Designing a minibinder against a copper-binding protein from Oligoflexus

The target is a plastocyanin/azurin family copper-binding protein from Oligoflexus.

Target sequence: MKTFLMTLSVCFAAGNLFTSAVGHGKPNREIHHVRIKNMVFEPALLQAKAGDMIQWTNEDIVPHTATGPNFDSGPIAPGVTWTVTLNEAGIIAYKCSYHPTMVARVQVSPPSK

Starting binder sequence: MSLIEEIEKEMKEAFELLKKNPKYAGMEKRILKKYKKIKESGYDEEEALGFLKQLKEAKKEAEEDLKNQ

Modelled complex:
Amino acid sequence: MKTFLMTLSVCFAAGNLFTSAVGHGKPNREIHHVRIKNMVFEPALLQAKAGDMIQWTNEDIVPHTATGPNFDSGPIAPGVTWTVTLNEAGIIAYKCSYHPTMVARVQVSPPSK
Amino acid sequence: MSLIEEIEKEMKEAFELLKKNPKYAGMEKRILKKYKKIKESGYDEEEALGFLKQLKEAKKEAEEDLKNQ
């Protein structure tokens, strides 16, 4: 028998309707994974929220960077992962500084209330 | 020239350049490992084309490093 009732117990009627600020397990910061593979960022367009993190993993045999206006990884060697926290809402365009045709964007929405 | 023949040519040329610069230490092993996986996949076209592009970039970077010494 599945333990379906535990989910309902967390969500019973007492405050949910009036306290959208009381998180019903509101998502903590998410970690978004971007693969650097075949000379591209995958995905090339990432949807995120302020406070989230991005992890880039370089799956290619050459070094790459994740270089944007507010972050710069420096060399991410083959097999290495690099992480940044997204602090501000907005659209962030970034690229590999070694390979300028390798471009990507992150759409950062304001944090959930 | 077939895609496979082009890859093997670019690998040979890249190895000659990469071994001249300690910056690229270990890259020959990674190239060989990735090529082995591509062969085992039956030369999946997307992976093989991506690998060929990476070999050309590695060779280009190694050539540029030699010019800047």
């Amino acid at each position: 028998m599945k333990t379906f009732l535990m989910t309902l117990s967390v969500c019973f009627a007492a405050g949910n309707l009036f306290t959208s600020a009381v998180g019903h397990g509101k998502p903590n910061r998410e970690i978004h994974h971007v693969r650097i593979k075949n000379m591209v960022f995958e995905p090339a367009l990432l949807q995120a929220k302020a406070g989230d993190m991005i992890q880039w993993t370089n799956e290619d045999i050459v070094p790459h960077t994740a270089t944007g206006p507010n972050f710069d990884s420096g060399p991410i060697a083959p097999g290495v992962t690099w992480t940044v926290t997204l602090n501000e809402a907005g659209i962030i365009a970034y690229k590999c500084s070694y390979h300028p045709t390798m471009v990507a964007r992150v759409q950062v929405s304001p944090p959930s209330k | 020239m077939s895609l496979i023949e082009e890859i093997e040519k670019e690998m040979k040329e890249a190895f000659e350049l990469l071994k001249k610069n300690p910056k690229y230490a270990g890259m020959e092993k990674r190239i060989l490992k990735k090529y082995k996986k591509i062969k085992e996949s039956g030369y999946d076209e997307e992976e093989a084309l991506g690998f060929l592009k990476q070999l050309k970039e590695a060779k280009k970077e190694a050539e540029e490093d030699l010019k800047n010494q």

All structures and effects on binding described here are computed predictions, not measurements.

1. With Glu57→Asn, is the binder predicted to hold the target more firmly? Result: No, less firmly. The edit puts a shorter, neutral side chain in the binder's third helix. Neither version settles into a reliable position on the target, so contacts cannot explain the drop. The starting design remains the running best.

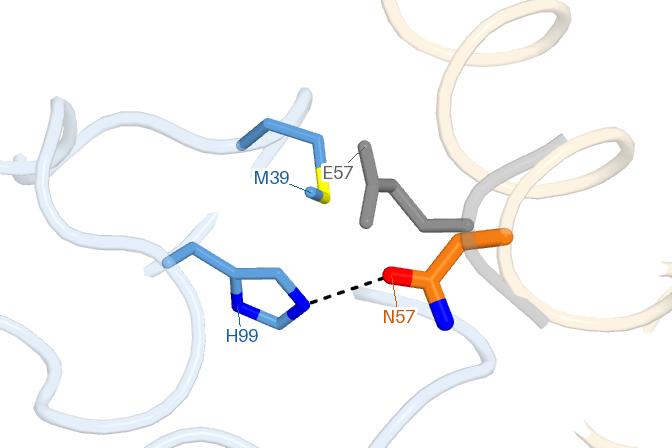
Binder edit Glu57→Asn with target Met39 and His99; in the close-ups, the old side chain is gray, the new one orange and the target's residues blue. Here and below, any dashes link polar atoms that lie close in one sampled model; a bond that most other predictions lack is treated as absent in the text.

2. Up, down or flat: predicted binding after Glu57→Met? Result: Down. A flexible, nonpolar side chain also leaves the binder's placement uncertain, with no dependable contacts to interpret. The edit is dropped.

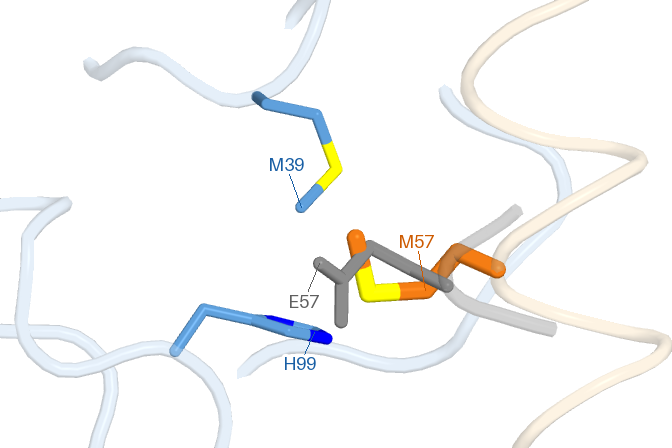
Binder edit Glu57→Met with target Met39 and His99.

3. Does Glu47→Ile weaken or strengthen the modelled association? Result: It strengthens it. The binder now docks credibly, with the new isoleucine in its third helix resting against target Asn38. That contact may help seat the helix, though the earlier placement is too uncertain for a direct comparison. The edit joins the running best.

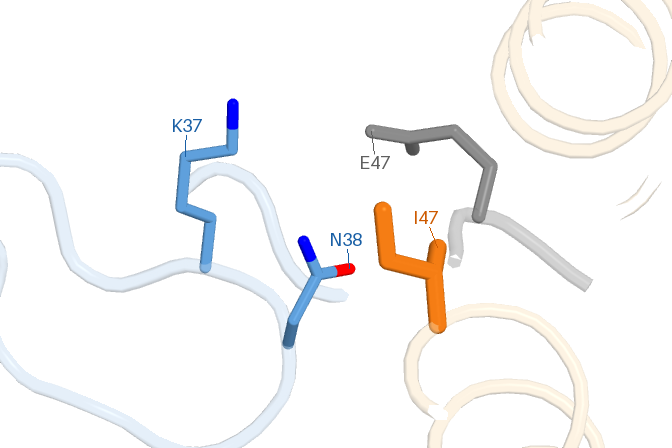
Binder edit Glu47→Ile with target Lys37 and Asn38.

4. Is the predicted effect of Gly50→Ser on affinity enhancing, neutral or detrimental? Result: Strongly enhancing. The glycine, a helical turn beyond binder Ile47, made no lasting contact, whereas serine lies against target Asn38. A small side chain probably fills a gap here and may also steady the helix. Although binder Lys34 loses its hydrogen bond to that asparagine, the edit is carried forward.

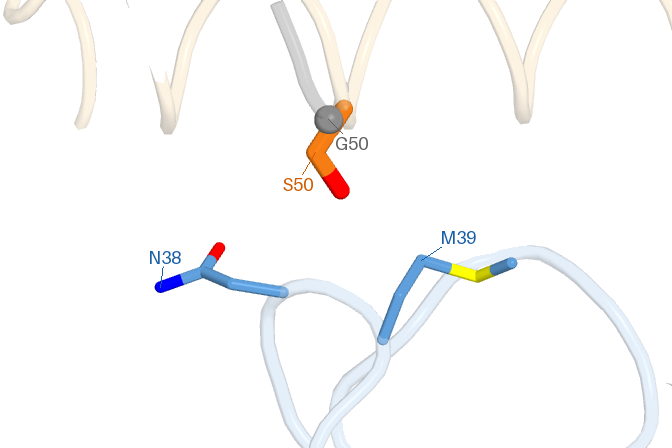
Binder edit Gly50→Ser with target Asn38 and Met39.

5. Would Ile31→Met give the binder a firmer predicted grip? Result: No, a much weaker one. Both side chains reach from the second helix to target Ile61, so the contacts do not account for the loss. The longer, more flexible methionine may fit less snugly than a compact, branched residue. Isoleucine stays.

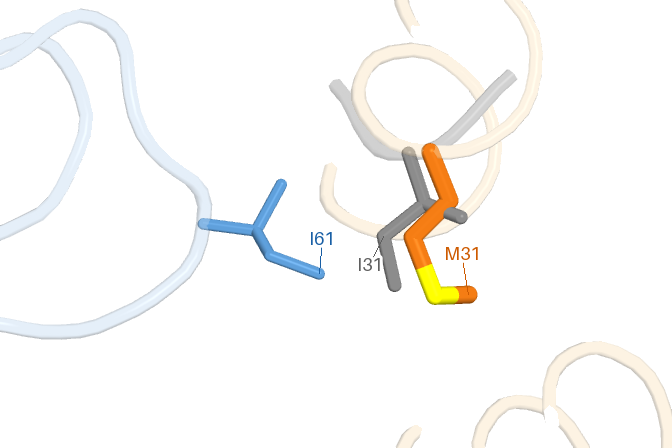
Binder edit Ile31→Met with target Ile61.

6. Does computed binding go up, down or stay flat after Phe51→Ile + Glu61→Asp? Result: Sharply down. In the third helix, binder Phe51 leaned on target Ile61, and its replacement has no consistent contact. Binder residue 61 only grazes target Pro63, as either glutamate or aspartate. The lost nonpolar contact could matter, but the two effects cannot be separated. Neither edit is kept.

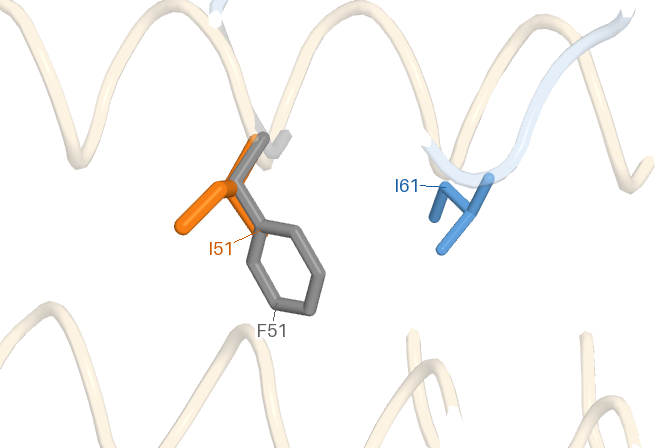
Binder edit Phe51→Ile with target Ile61.

7. Is Arg30→Tyr expected to weaken or strengthen the association? Result: It weakens it greatly. The arginine, in the second helix, lay against target Pro78. Tyrosine touches target Ile61, Pro78 and Gly79 and hydrogen-bonds to the target backbone at Asn58, Asp60 and Gly79. Meanwhile, binder Lys34 gains contact with target Ile61 but loses its salt bridge to target Asp60. The ring may be pulling the binder into a poorer arrangement despite its added contacts. Arginine stays.

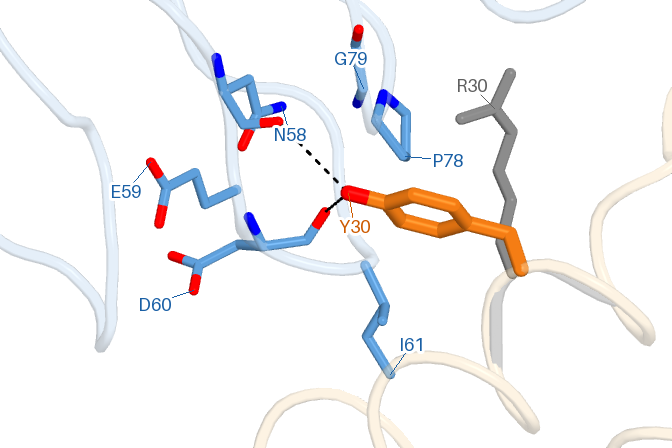
Binder edit Arg30→Tyr with target Asn58, Asp60, Ile61, Pro78 and Gly79, the old binder overlaid on the new pose.

8. How does Ala58→Leu affect predicted affinity: is it enhancing, neutral or detrimental? Result: Enhancing. Both residues merely brush target Ile61 and Val62, so the contacts leave the gain unexplained. Leucine may add nonpolar bulk that supports the third helix beside this loop. It enters the running best.

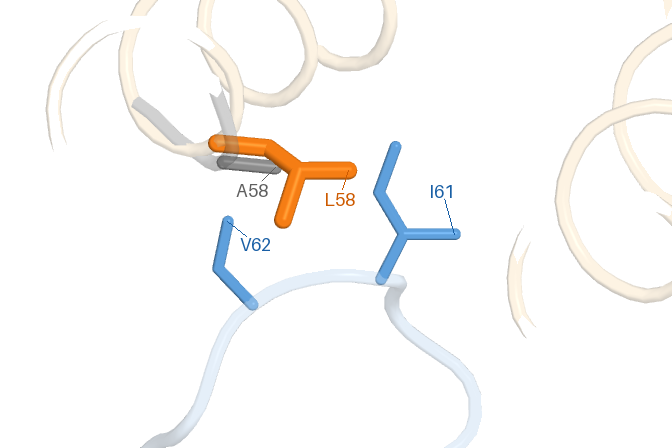
Binder edit Ala58→Leu with target Ile61 and Val62.

9. With Ile47→Val + Gln54→Arg, would the modelled binder hold on more firmly? Result: No, far less firmly. Binder Ile47 touched target Asn38. Binder Gln54 nestled among target Met39, Asp60, Ile61 and Val62, hydrogen-bonding to Asp60 and the backbone of Ile61. After the edits, the binder no longer docks reliably. A long, charged arginine plausibly cannot fit the glutamine's niche, though the valine may share the blame. Both edits are discarded.

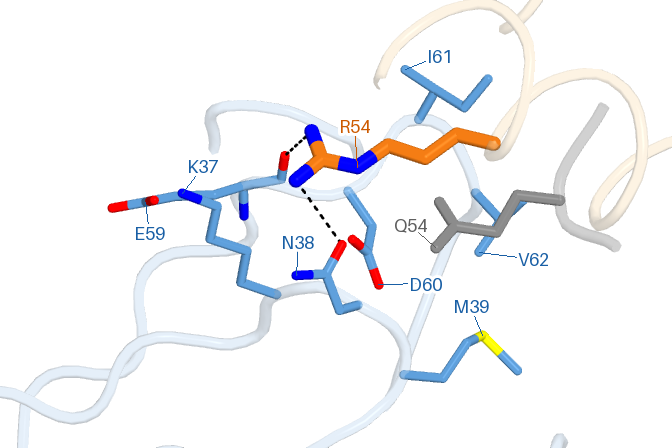
Binder edit Gln54→Arg with target Met39, Asp60, Ile61 and Val62.

10. Up, down or flat: expected binding after Ser50→Gln? Result: Down. In the running best, the serine both touches target Asn38 and hydrogen-bonds to its backbone. Glutamine keeps the touch and reaches target Met39, but gives up the bond. With glycine also poorer, this spot appears to suit a short polar side chain. Serine stays.

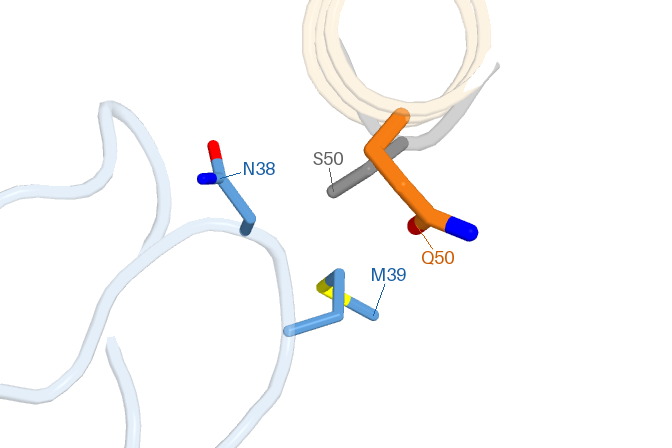
Binder edit Ser50→Gln with target Asn38 and Met39.

11. Does Phe51→Leu + Glu61→Met weaken or strengthen the predicted association? Result: It strengthens it. Leucine meets target Ile61 more lightly than phenylalanine did, while methionine turns a glancing contact with target Pro63 into a fuller one. Binder Glu57 also settles against target Val62 and His99. Methionine suits proline's nonpolar ring, but neither edit can be credited alone. Close contact from binder position 51 is evidently dispensable in this combination, and both edits are carried forward.

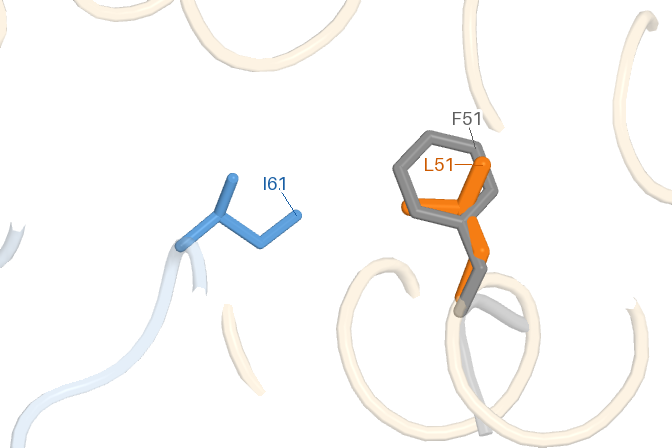
Binder edit Phe51→Leu with target Ile61.

12. Is Glu57→Tyr enhancing, neutral or detrimental for computed affinity? Result: Severely detrimental. The glutamate lay against target Val62 and His99 and hydrogen-bonded to the histidine. Tyrosine retains only the valine contact. An acidic side chain able to reach the histidine seems valuable, consistent with the drops for asparagine and methionine, although those lacked reliable placements. Glutamate stays.

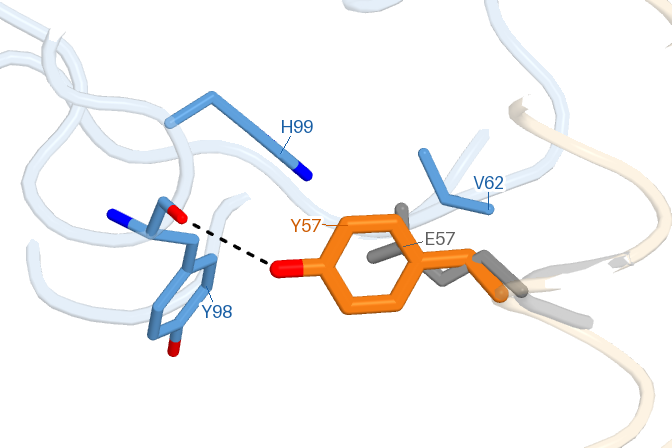
Binder edit Glu57→Tyr with target Val62, Tyr98 and His99.

13. Would Lys34→Ala tighten the binder's predicted hold? Result: No, it is about as firm as before. From the second helix, the lysine formed a salt bridge with target Asp60, hydrogen-bonded to the backbone of target Glu59, and touched target Asp60 and Ile61. Alanine just skims that isoleucine. Binder Lys37 may compensate through a new salt bridge to target Glu59, though it also nears the like-charged target Arg35. The running best is unchanged.

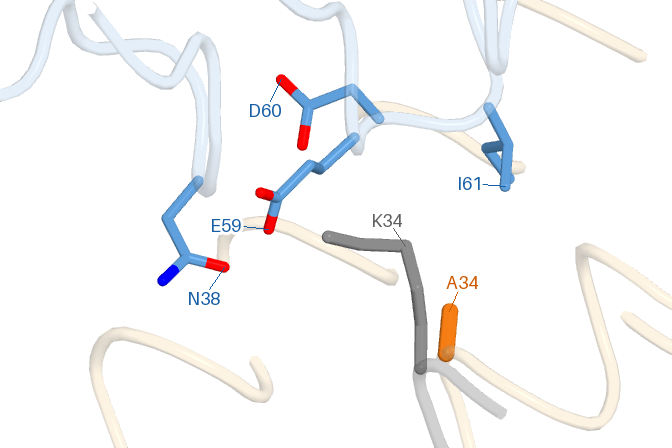
Binder edit Lys34→Ala with target Glu59, Asp60 and Ile61.

14. Is modelled binding up, down or flat after Lys34→Ala + Glu63→Lys? Result: Flat. Alanine again gives up the lysine's links to target Glu59 and Asp60 and only skims target Ile61. Binder position 63, in the third helix, has no lasting target contact with either charge, which probably explains why reversing it adds nothing. Neither edit is adopted.

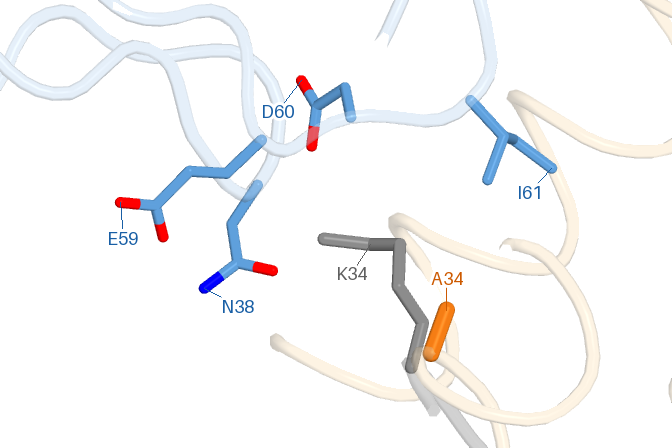
Binder edit Lys34→Ala with target Glu59, Asp60 and Ile61.

15. Does Ile31→Val weaken or strengthen the computed association? Result: It does neither. Valine preserves the contact with target Ile61. Like isoleucine, and unlike methionine, it branches close to the backbone, suggesting that this shape matters more than the extra carbon. The running best keeps isoleucine.

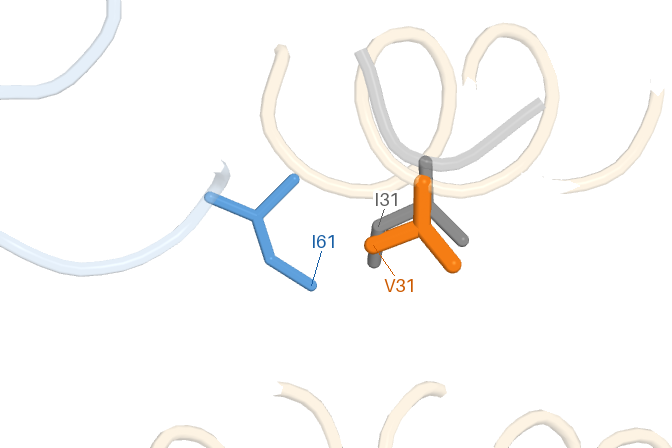
Binder edit Ile31→Val with target Ile61.

16. For predicted affinity, is Met27→Gly enhancing, neutral or detrimental? Result: Detrimental. The methionine, in the second helix, bridged target Ile61 and Pro78, which glycine hardly reaches. Binder Lys23 and Tyr24 now meet target Pro63, and binder Arg30 meets target Glu59. However, binder Lys34 loses its salt bridge to target Asp60, while binder Ile47 loses its contact with target Asn38 and binder Ser50 its hydrogen bond there. Removing this nonpolar support seems to let the binder shift. Methionine stays.

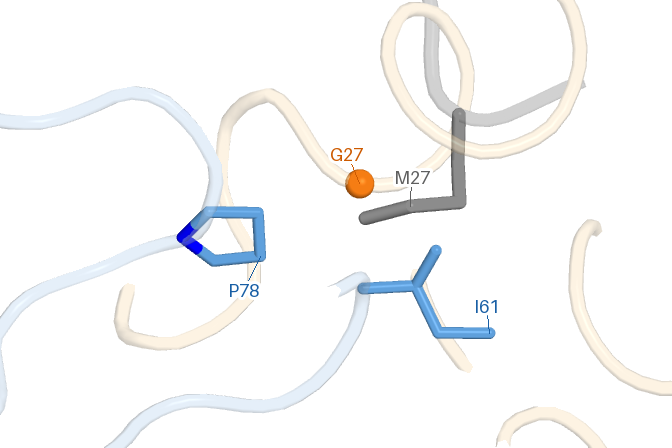
Binder edit Met27→Gly with target Ile61 and Pro78.

17. With Ile47→Asp, is the binder expected to hold on more firmly? Result: No, about as firmly as before. Aspartate trades the isoleucine's contact with target Asn38 for a hydrogen bond to it and a salt bridge to target Lys37. Possibly offsetting this, binder Ser50 loses its backbone hydrogen bond and binder Lys53 leaves target Met39. Since an acid works here, the gain in step 3 probably involved more than removing a charge. The edit is not kept.

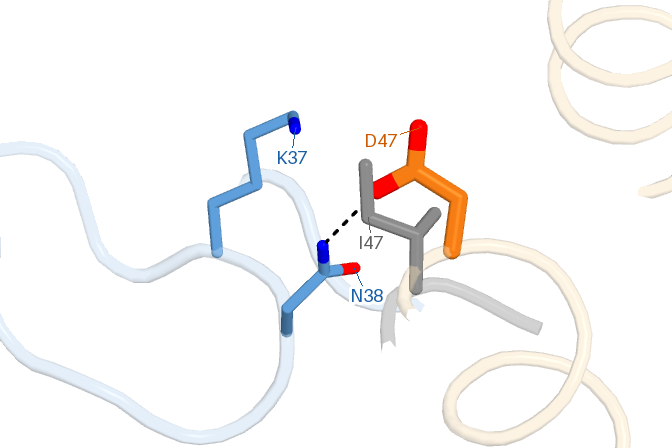
Binder edit Ile47→Asp with target Lys37 and Asn38.

The best design overall comes from step 11 and carries Glu47→Ile + Gly50→Ser + Phe51→Leu + Ala58→Leu + Glu61→Met. It has a confidently modelled interface and is predicted to bind far better than the start.

Final binder sequence: MSLIEEIEKEMKEAFELLKKNPKYAGMEKRILKKYKKIKESGYDEEIALSLLKQLKELKKMAEEDLKNQ

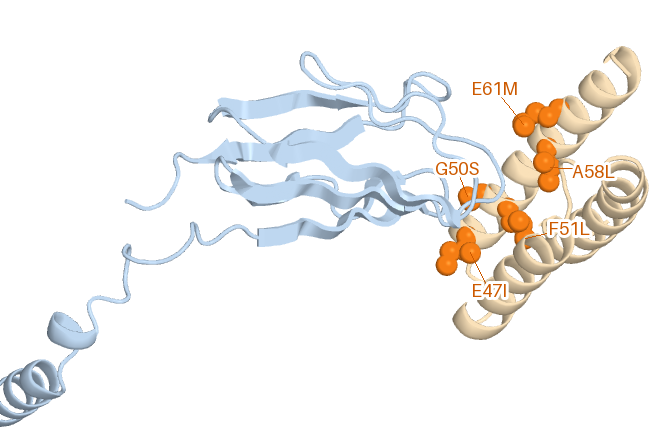
The final complex, with the target pale blue, the binder pale orange and side chains that differ from the start as orange spheres.

What does this target want from a binder? The predictions favor two helices set against its loops, with nonpolar side chains around target Ile61. These include binder Met27, which also reaches target Pro78, Leu55, and a branched isoleucine or valine at 31. Leucine is favored at binder position 58, and binder Leu51 with Met61 is favored as a pair, the methionine covering target Pro63.

The favored polar contacts are specific: binder Ser50 to the backbone of target Asn38, binder Gln54 to target Asp60 and the Ile61 backbone, and binder Glu57 to target His99. Binder Arg30 and Lys53 lie against target Pro78 and Met39, respectively. There is more freedom at binder position 47, where isoleucine and aspartate fare alike, and at 34, where alanine can replace lysine.

In the binder, the predictions disfavor glycine at 27, tyrosine at 30, methionine at 31, glycine or glutamine at 50, and asparagine, methionine or tyrosine at 57. They also disfavor the pairs Ile51 with Asp61 and Val47 with Arg54. A side chain's fit within the whole interface appears to matter more than how many target residues it touches.